# Fitting a nanobody to a helix and its neighbouring loops

How does a binder grip a surface that mixes greasy side chains, charges and exposed backbone? Nonpolar groups need a close fit, while polar groups need partners to replace the water they lose. This site on a TIGR00725 family protein posed both problems along a helix and nearby loops, and the binder was a nanobody. Every structure here, and every gain, loss or tie, was a computational estimate rather than a measurement.

Target: MRVPGAVRIGVVGPDSDGATAEELQLAEEVGRLLAERGATVLCGGLGGVMEAACRAAVAHGGTTVGLLPDPDDSAANPYLTVALPTGIGELRNGLIVRASHAVISIGGSWGTLSEIALAVRTGTPCVALRSWQIVPRGRTASAPVPVDTAAEAVTAAYAAIGARTRPPDAEPR

Starting nanobody: QVQLVESGGALVQPGGSLRLSCAASGFTFGEVVMRWYRQAPGKEREWVAGMVFDSGDTSYEDSVKGRFTISRDDARNTVYLQMNSLKPEDTAVYYCNVIIGGEYWGQGTQVTVSS

Predicted starting complex, target first:
């Protein structure tokens, strides 16, 4: 069995133009709590929710990795420990989801909804912190776990990661 | 170019105090986070304290809260770590670190707490 590395948590949400003060406060709290758990914060590397989470995470000794849309890192927020230009624009949102053990979504932008959809579609645990509430119609389907506080979000993300790694049991149908 | 040079490490007795300095150059204090880390023999490097420069907020690892204080002197481009009530388990190489569009490290300074 591979020795596990640091847990990687994607933090997604509105950029500088779209983020509310409450969303920024929640992002800071999530970033701090993830750093205290030793997690790596993954994000799109720009402003708003991304920057707030990174700032708090590094202030508490955490590691922050940004997957930037441009071919260079000139637009990167200043709180990334690692800035990775991708040059693929908003398509890098799929890379964020695929590289994460879980995703915490903060706020309700359309870009954030695309990351939620990719997480659910690919089976990556997704926690909705003051974010989109999604109700599948006529289907039994996974949905983001709705939470109201940063502590709930981080706890739920780790619980979901633990559930994925447990051996299947022999439960009846 | 970003450079960080630590100084002030020494041998002290338990209960003593030290002040470490981190002289910074190659950037302007602004949207940065400066941090102190330490690495004891045979252990992984661990975070000790941090300061967000634009807000002035400081943060500390639980075992050093109340004993260590991070501070800054903008005129000297220097960050300090005041360490009081030192214990043998504080023995380590102490590193200064800055986050400013990337992560940069100093060379470290040795602190030894021993009778």

Residues are numbered sequentially along each chain, without an antibody numbering scheme. The starting model placed the nanobody's three binding loops (CDRs) and part of its framework against the target's helix around Val58 and its loops around Gly61 and Tyr79. Every mutation was made in the nanobody, and each mutant was compared with the parent, meaning the best design up to that point.

## Mutant 1: p.Arg35Asp

The p.Arg35Asp variant was predicted to bind less strongly than the parent. Arg35, in CDR1, had hydrogen-bonded to the backbone of target Val58 and Gly62, whereas the mutant had no reliable docking position. Backbone carbonyls accept hydrogen bonds, so a negatively charged acceptor may have been a poor neighbour.

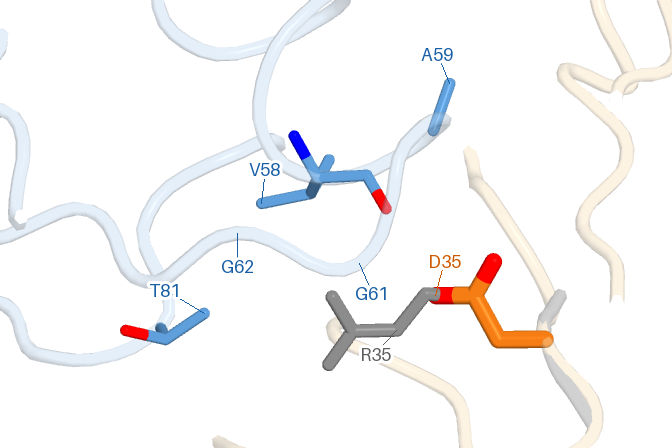
The p.Arg35Asp mutant is laid onto the parent's pose near target Val58 and Gly62, with the old side chain gray, the new one orange and target residues blue. These views use one predicted model apiece and draw its polar contacts as dashes; a bond that most other predictions lack is treated as absent in the text.

## Mutant 2: p.Val52Ser and p.Gly102Glu

With p.Val52Ser and p.Gly102Glu, the target was expected to be held more weakly. Val52 in CDR2 had rested against target Arg55, and Gly102 in CDR3 had grazed target Leu80 and Thr81. The new complex could not be modelled with confidence. Lost nonpolar contact or a crowded CDR3 could have been responsible.

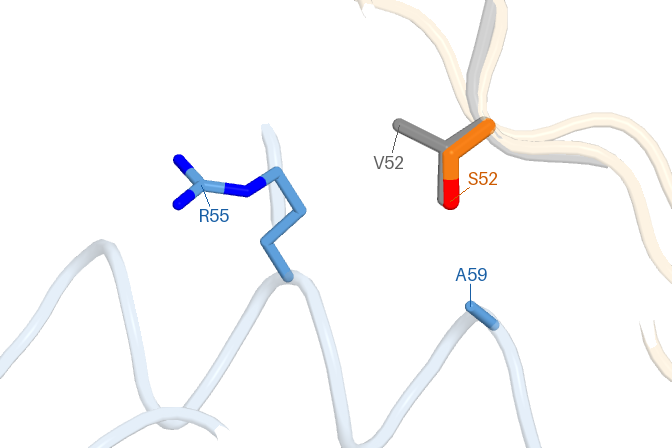
The p.Val52Ser change is overlaid on the parent's pose beside target Arg55 and Ala59.

## Mutant 3: p.Arg35Tyr

What p.Arg35Tyr did was reduce predicted binding. No dependable pose replaced the one in which arginine reached the backbone of target Val58 and Gly62. Tyrosine can donate a hydrogen bond, but its rigid ring may have fitted this space poorly.

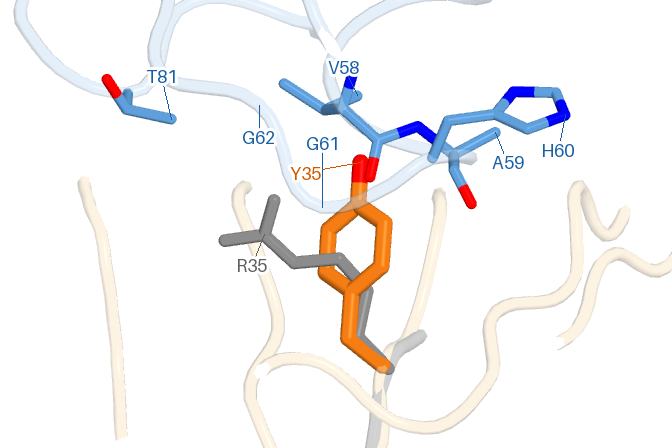
The p.Arg35Tyr mutant is superimposed on the parent's pose near target Val58, Gly61 and Gly62.

## Mutant 4: p.Gly50Leu

For p.Gly50Leu, computed binding deteriorated. Gly50 in CDR2 had only brushed target Ala59, and the leucine mutant's placement was uncertain. A faint contact need not mean spare room: glycine may have allowed the helix to approach closely.

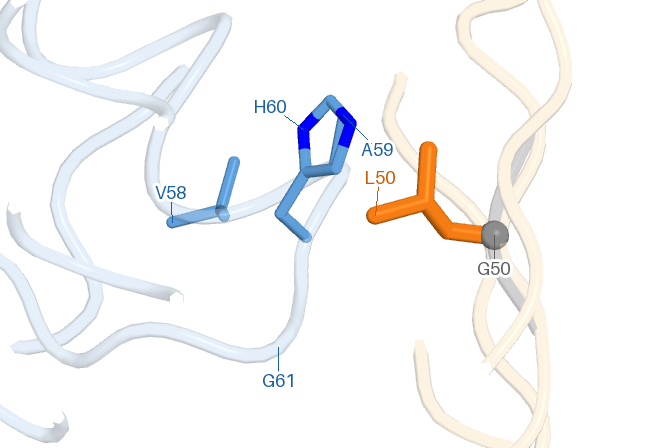
The p.Gly50Leu mutant is laid onto the parent's pose by target Ala59 and His60.

## Mutant 5: p.Ile100Tyr

The p.Ile100Tyr variant was predicted to bind about as strongly as the parent, which was retained. Both side chains at this CDR3 position made only glancing contact with target Pro78, so the ring apparently found nothing more to grip.

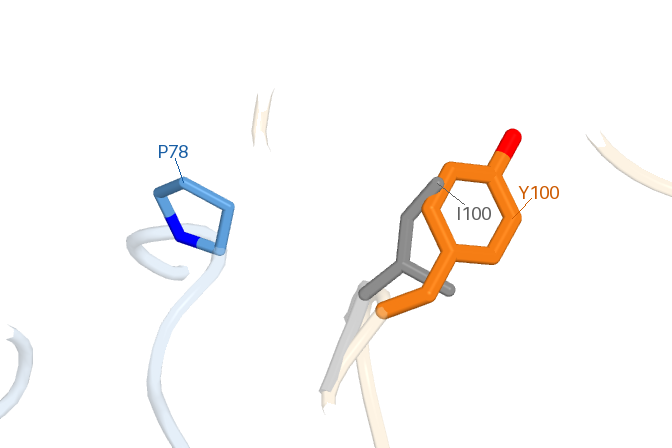
The p.Ile100Tyr change is shown beside target Pro78.

## Mutant 6: p.Ile99Val

With p.Ile99Val, the target was expected to be held far more tightly, and this mutant became the parent. Valine nestled against target Val58, Tyr79 and Thr81, just as isoleucine had, so the contacts alone did not explain the gain. Being one carbon smaller, it perhaps let CDR3 settle more comfortably.

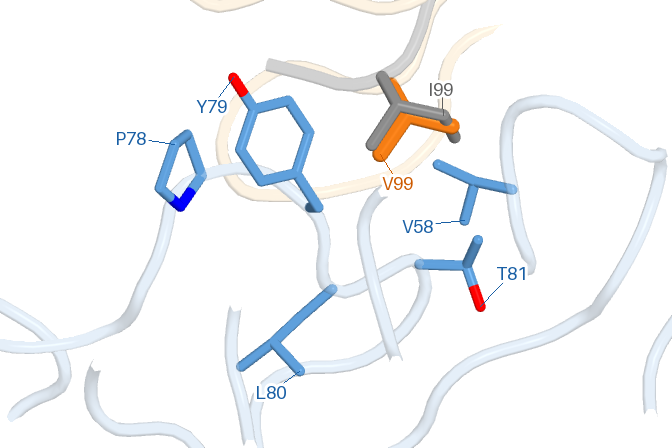
The p.Ile99Val change is shown among target Val58, Tyr79 and Thr81.

## Mutant 7: p.Glu103Phe

The p.Glu103Phe mutation cut predicted binding sharply. Glu103 in CDR3 had leaned on target Thr81, but the phenylalanine mutant yielded no trustworthy complex. A bulky, nonpolar ring may have suited this partly polar spot less than a flexible carboxylate.

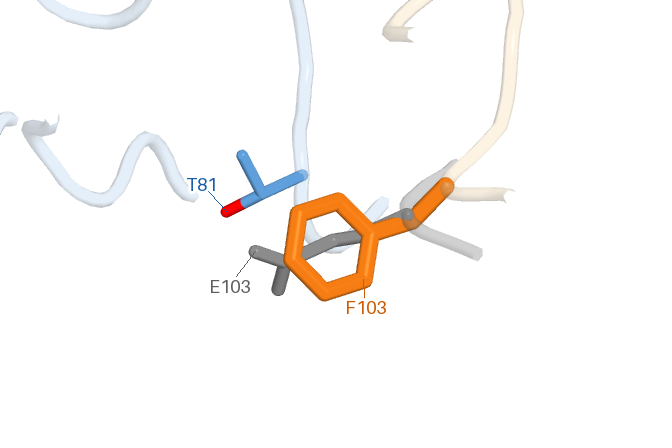
The p.Glu103Phe change is shown next to target Thr81.

## Mutant 8: p.Arg35Pro

For p.Arg35Pro, computed binding fell steeply. In this parent, Arg35 lay against target Val58 as well as bonding to the Val58 and Gly62 backbone; with proline, the docking was unresolved. Proline lacks a backbone NH and may have distorted the nanobody strand that carries it.

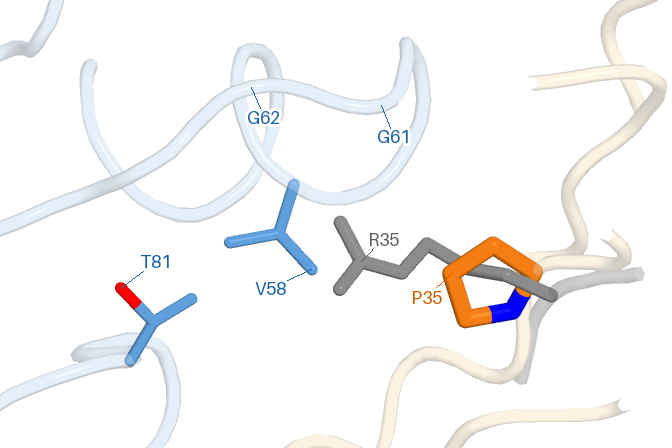
The p.Arg35Pro change is shown near target Val58 and Gly62.

## Mutant 9: p.Ile100Asn and p.Glu103Leu

The variant combining p.Ile100Asn and p.Glu103Leu was predicted to bind less strongly. Asn100 still skimmed target Pro78, and Leu103 still met target Thr81, leaving the loss unexplained by contacts. Both nonpolar replacements for Glu103 had now appeared in weaker designs, although the partner mutation clouded this case.

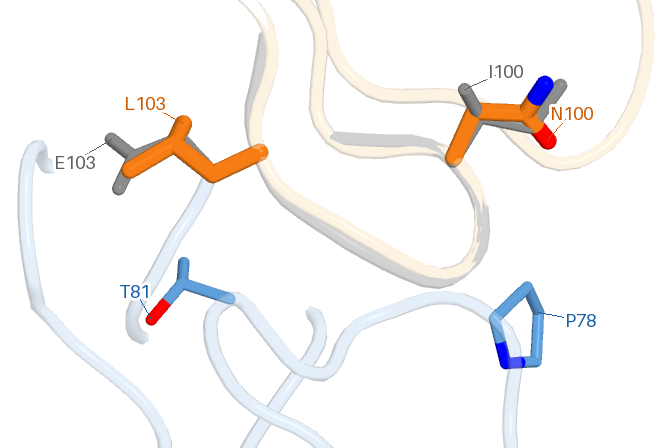
The p.Ile100Asn and p.Glu103Leu changes are shown with target Pro78 and Thr81.

## Mutant 10: p.Ser59Leu and p.Ile100Pro

With p.Ser59Leu and p.Ile100Pro, a far weaker hold was expected. The nanobody's Ser59, in CDR2, had hydrogen-bonded to the backbone of target Ala59 and touched His60. Leucine packed against both but could not make that bond, while Pro100 pressed more fully on target Pro78.

Elsewhere, nanobody Gly101 lost its backbone hydrogen bond to target Pro78, Val52 left target Arg55, and Glu31 moved away from target Glu51. The interface seemed to have shifted, though neither mutation could be blamed alone.

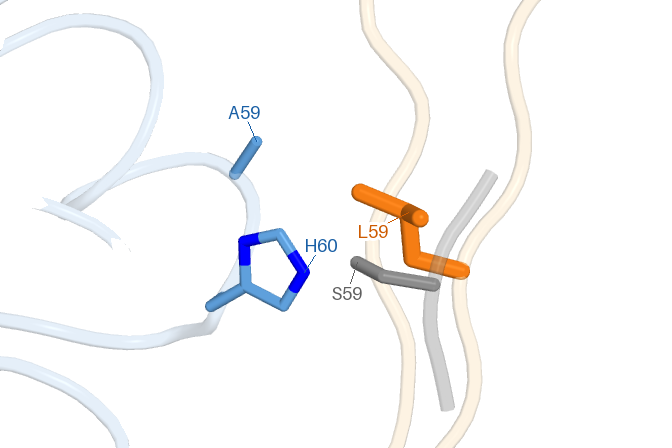
The p.Ser59Leu change is shown against target Ala59 and His60.

## Mutant 11: p.Gly102Tyr

What p.Gly102Tyr did was greatly reduce predicted binding. In this parent, Gly102 formed a backbone-to-backbone hydrogen bond with target Leu80. Tyrosine bonded to target Asp73 instead. The exchange was apparently a poor one, perhaps because glycine's flexibility let the two backbones pair.

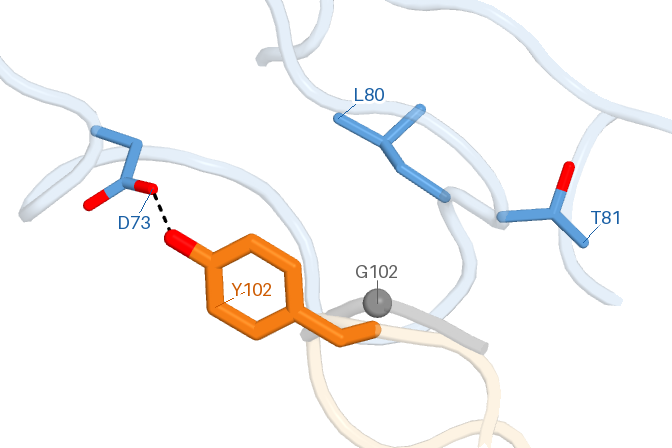
The p.Gly102Tyr change is shown with target Asp73, Leu80 and Thr81.

## Mutant 12: p.Arg35Ser and p.Phe53Met

For p.Arg35Ser with p.Phe53Met, computed binding improved greatly, and both were carried forward. Ser35 gave up arginine's hydrogen bonds and only grazed target Val58. Position 53, in CDR2, made no consistent target contact before or after. In the framework, Trp47 gained packing against target Ala59, while Tyr37 lost its hydrogen bond to the backbone of target Gly61.

Arginine's bonds were therefore dispensable in this combination. A small, neutral serine may have let the surfaces reseat without aspartate's charge, tyrosine's bulk or proline's constraint, but its contribution could not be separated from methionine's.

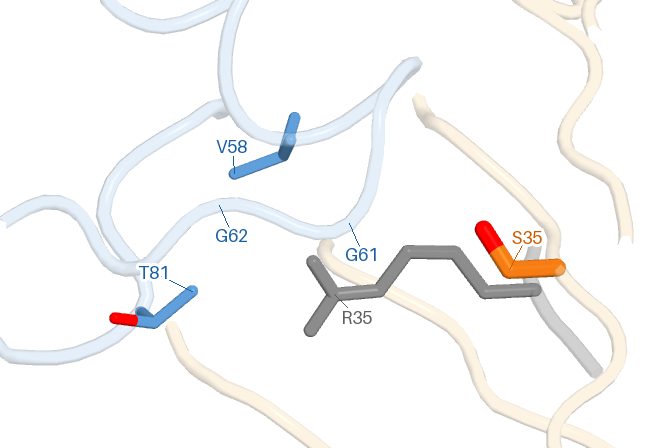
The p.Arg35Ser change is shown near target Val58, Gly61 and Gly62.

## Mutant 13: p.Glu31Leu

The p.Glu31Leu variant was predicted to bind less strongly than the parent. Glu31 in CDR1 had touched target Pro78 while sitting near the like charge of target Glu51. Leucine kept the proline contact and removed the repulsion, yet that was not enough. Possibly this spot preferred a water-compatible side chain.

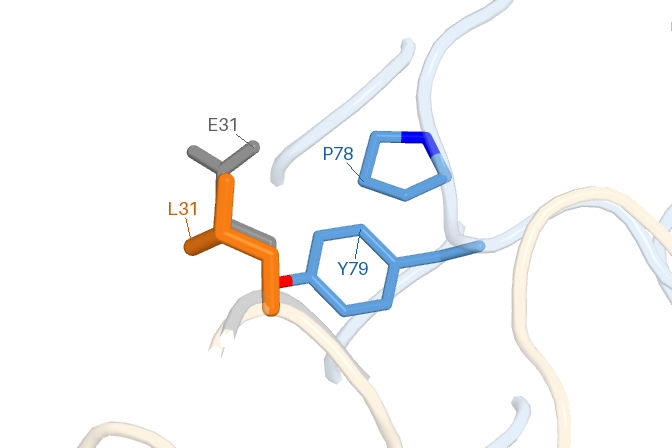
The p.Glu31Leu change is shown beside target Pro78 and Tyr79.

## Mutant 14: p.Val33Tyr

With p.Val33Tyr, the expected grip was far weaker. Val33 in CDR1 had fitted against target Val58, Ala59 and Tyr79, whereas the mutant could not be placed reliably. The ring was probably too large for that nonpolar nook.

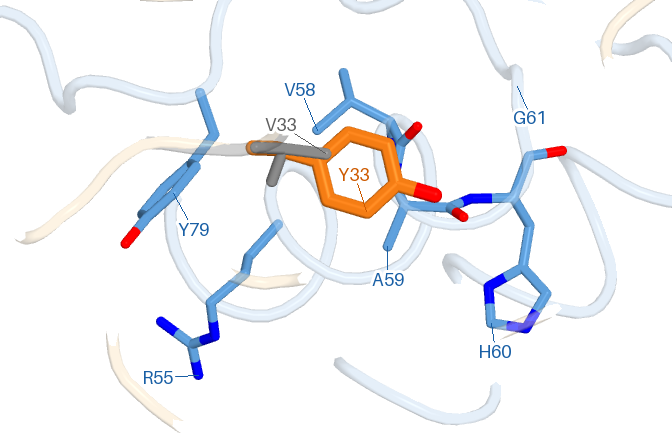
The p.Val33Tyr mutant is overlaid on the parent's pose among target Val58, Ala59 and Tyr79.

## Mutant 15: p.Glu31Arg

The p.Glu31Arg mutation boosted predicted binding and joined the parent. Arginine preserved the packing against target Pro78 and formed a salt bridge with target Glu51. Set beside the leucine result, this suggested that the benefit came from supplying an opposite charge, beyond merely removing the like one.

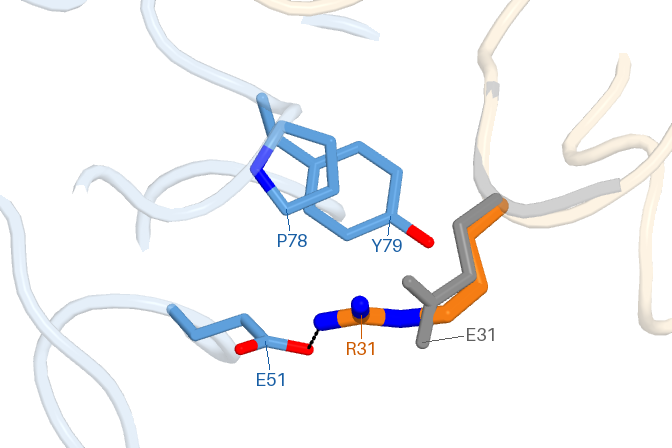
The p.Glu31Arg change is shown with target Glu51 and Pro78.

## Mutant 16: p.Val33Phe

For p.Val33Phe, computed binding deteriorated badly. Valine's fit against target Val58, Ala59 and Tyr79 again gave way to an uncertain pose. Phenylalanine lacks tyrosine's hydroxyl, so their shared bulk was the likelier problem.

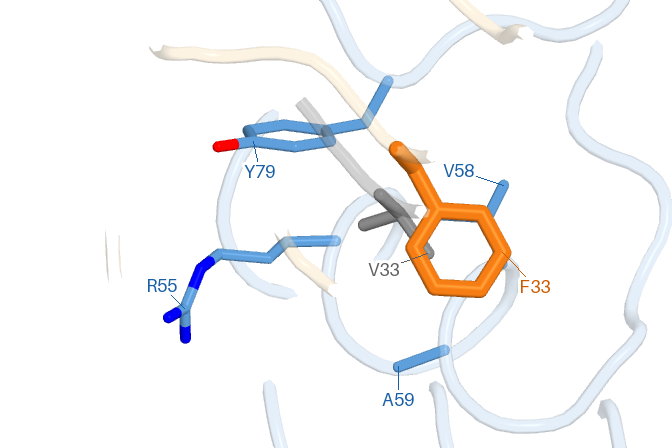
The p.Val33Phe change is shown among target Val58, Ala59 and Tyr79.

## What this target wants

The best design was mutant 15, carrying p.Glu31Arg, p.Arg35Ser, p.Phe53Met and p.Ile99Val. Its interface was confidently modelled, and it was predicted to bind far more strongly than the starting nanobody.

Final nanobody: QVQLVESGGALVQPGGSLRLSCAASGFTFGRVVMSWYRQAPGKEREWVAGMVMDSGDTSYEDSVKGRFTISRDDARNTVYLQMNSLKPEDTAVYYCNVVIGGEYWGQGTQVTVSS

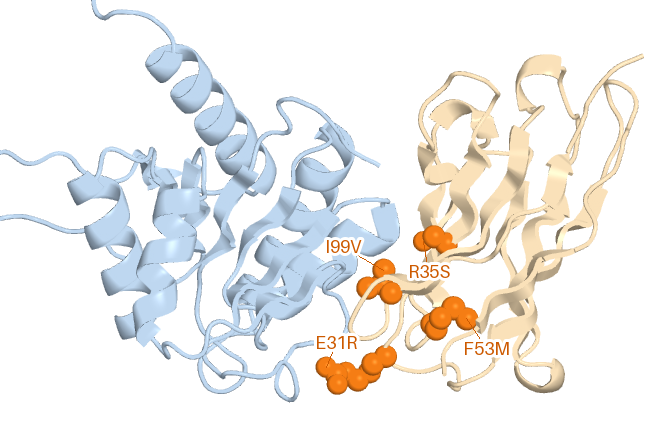
The final complex has the target in pale blue, the nanobody in pale orange and the side chains that differ from the start as orange spheres.

The predictions favored compact nonpolar side chains at the centre, with nanobody Val33 and Val99 sharing target Val58 and Tyr79. Around them, nanobody Trp47 covered target Ala59 through Gly61, Val52 met target Arg55, and Glu103 rested on target Thr81.

The favored polar contacts were specific: a positive charge at nanobody position 31 facing target Glu51, a small donor at 59 for the target's Ala59 backbone, and glycines at 101 and 102 pairing with the backbone of target Pro78 and Leu80. Serine at nanobody position 35 was favored in company with Met53.

On the nanobody, the predictions argued against aromatic rings at 33, 35, 102 and 103, leucine at 31 or 50, and aspartate or proline at 35. Overall, they favored a close fit and matched charge over added bulk.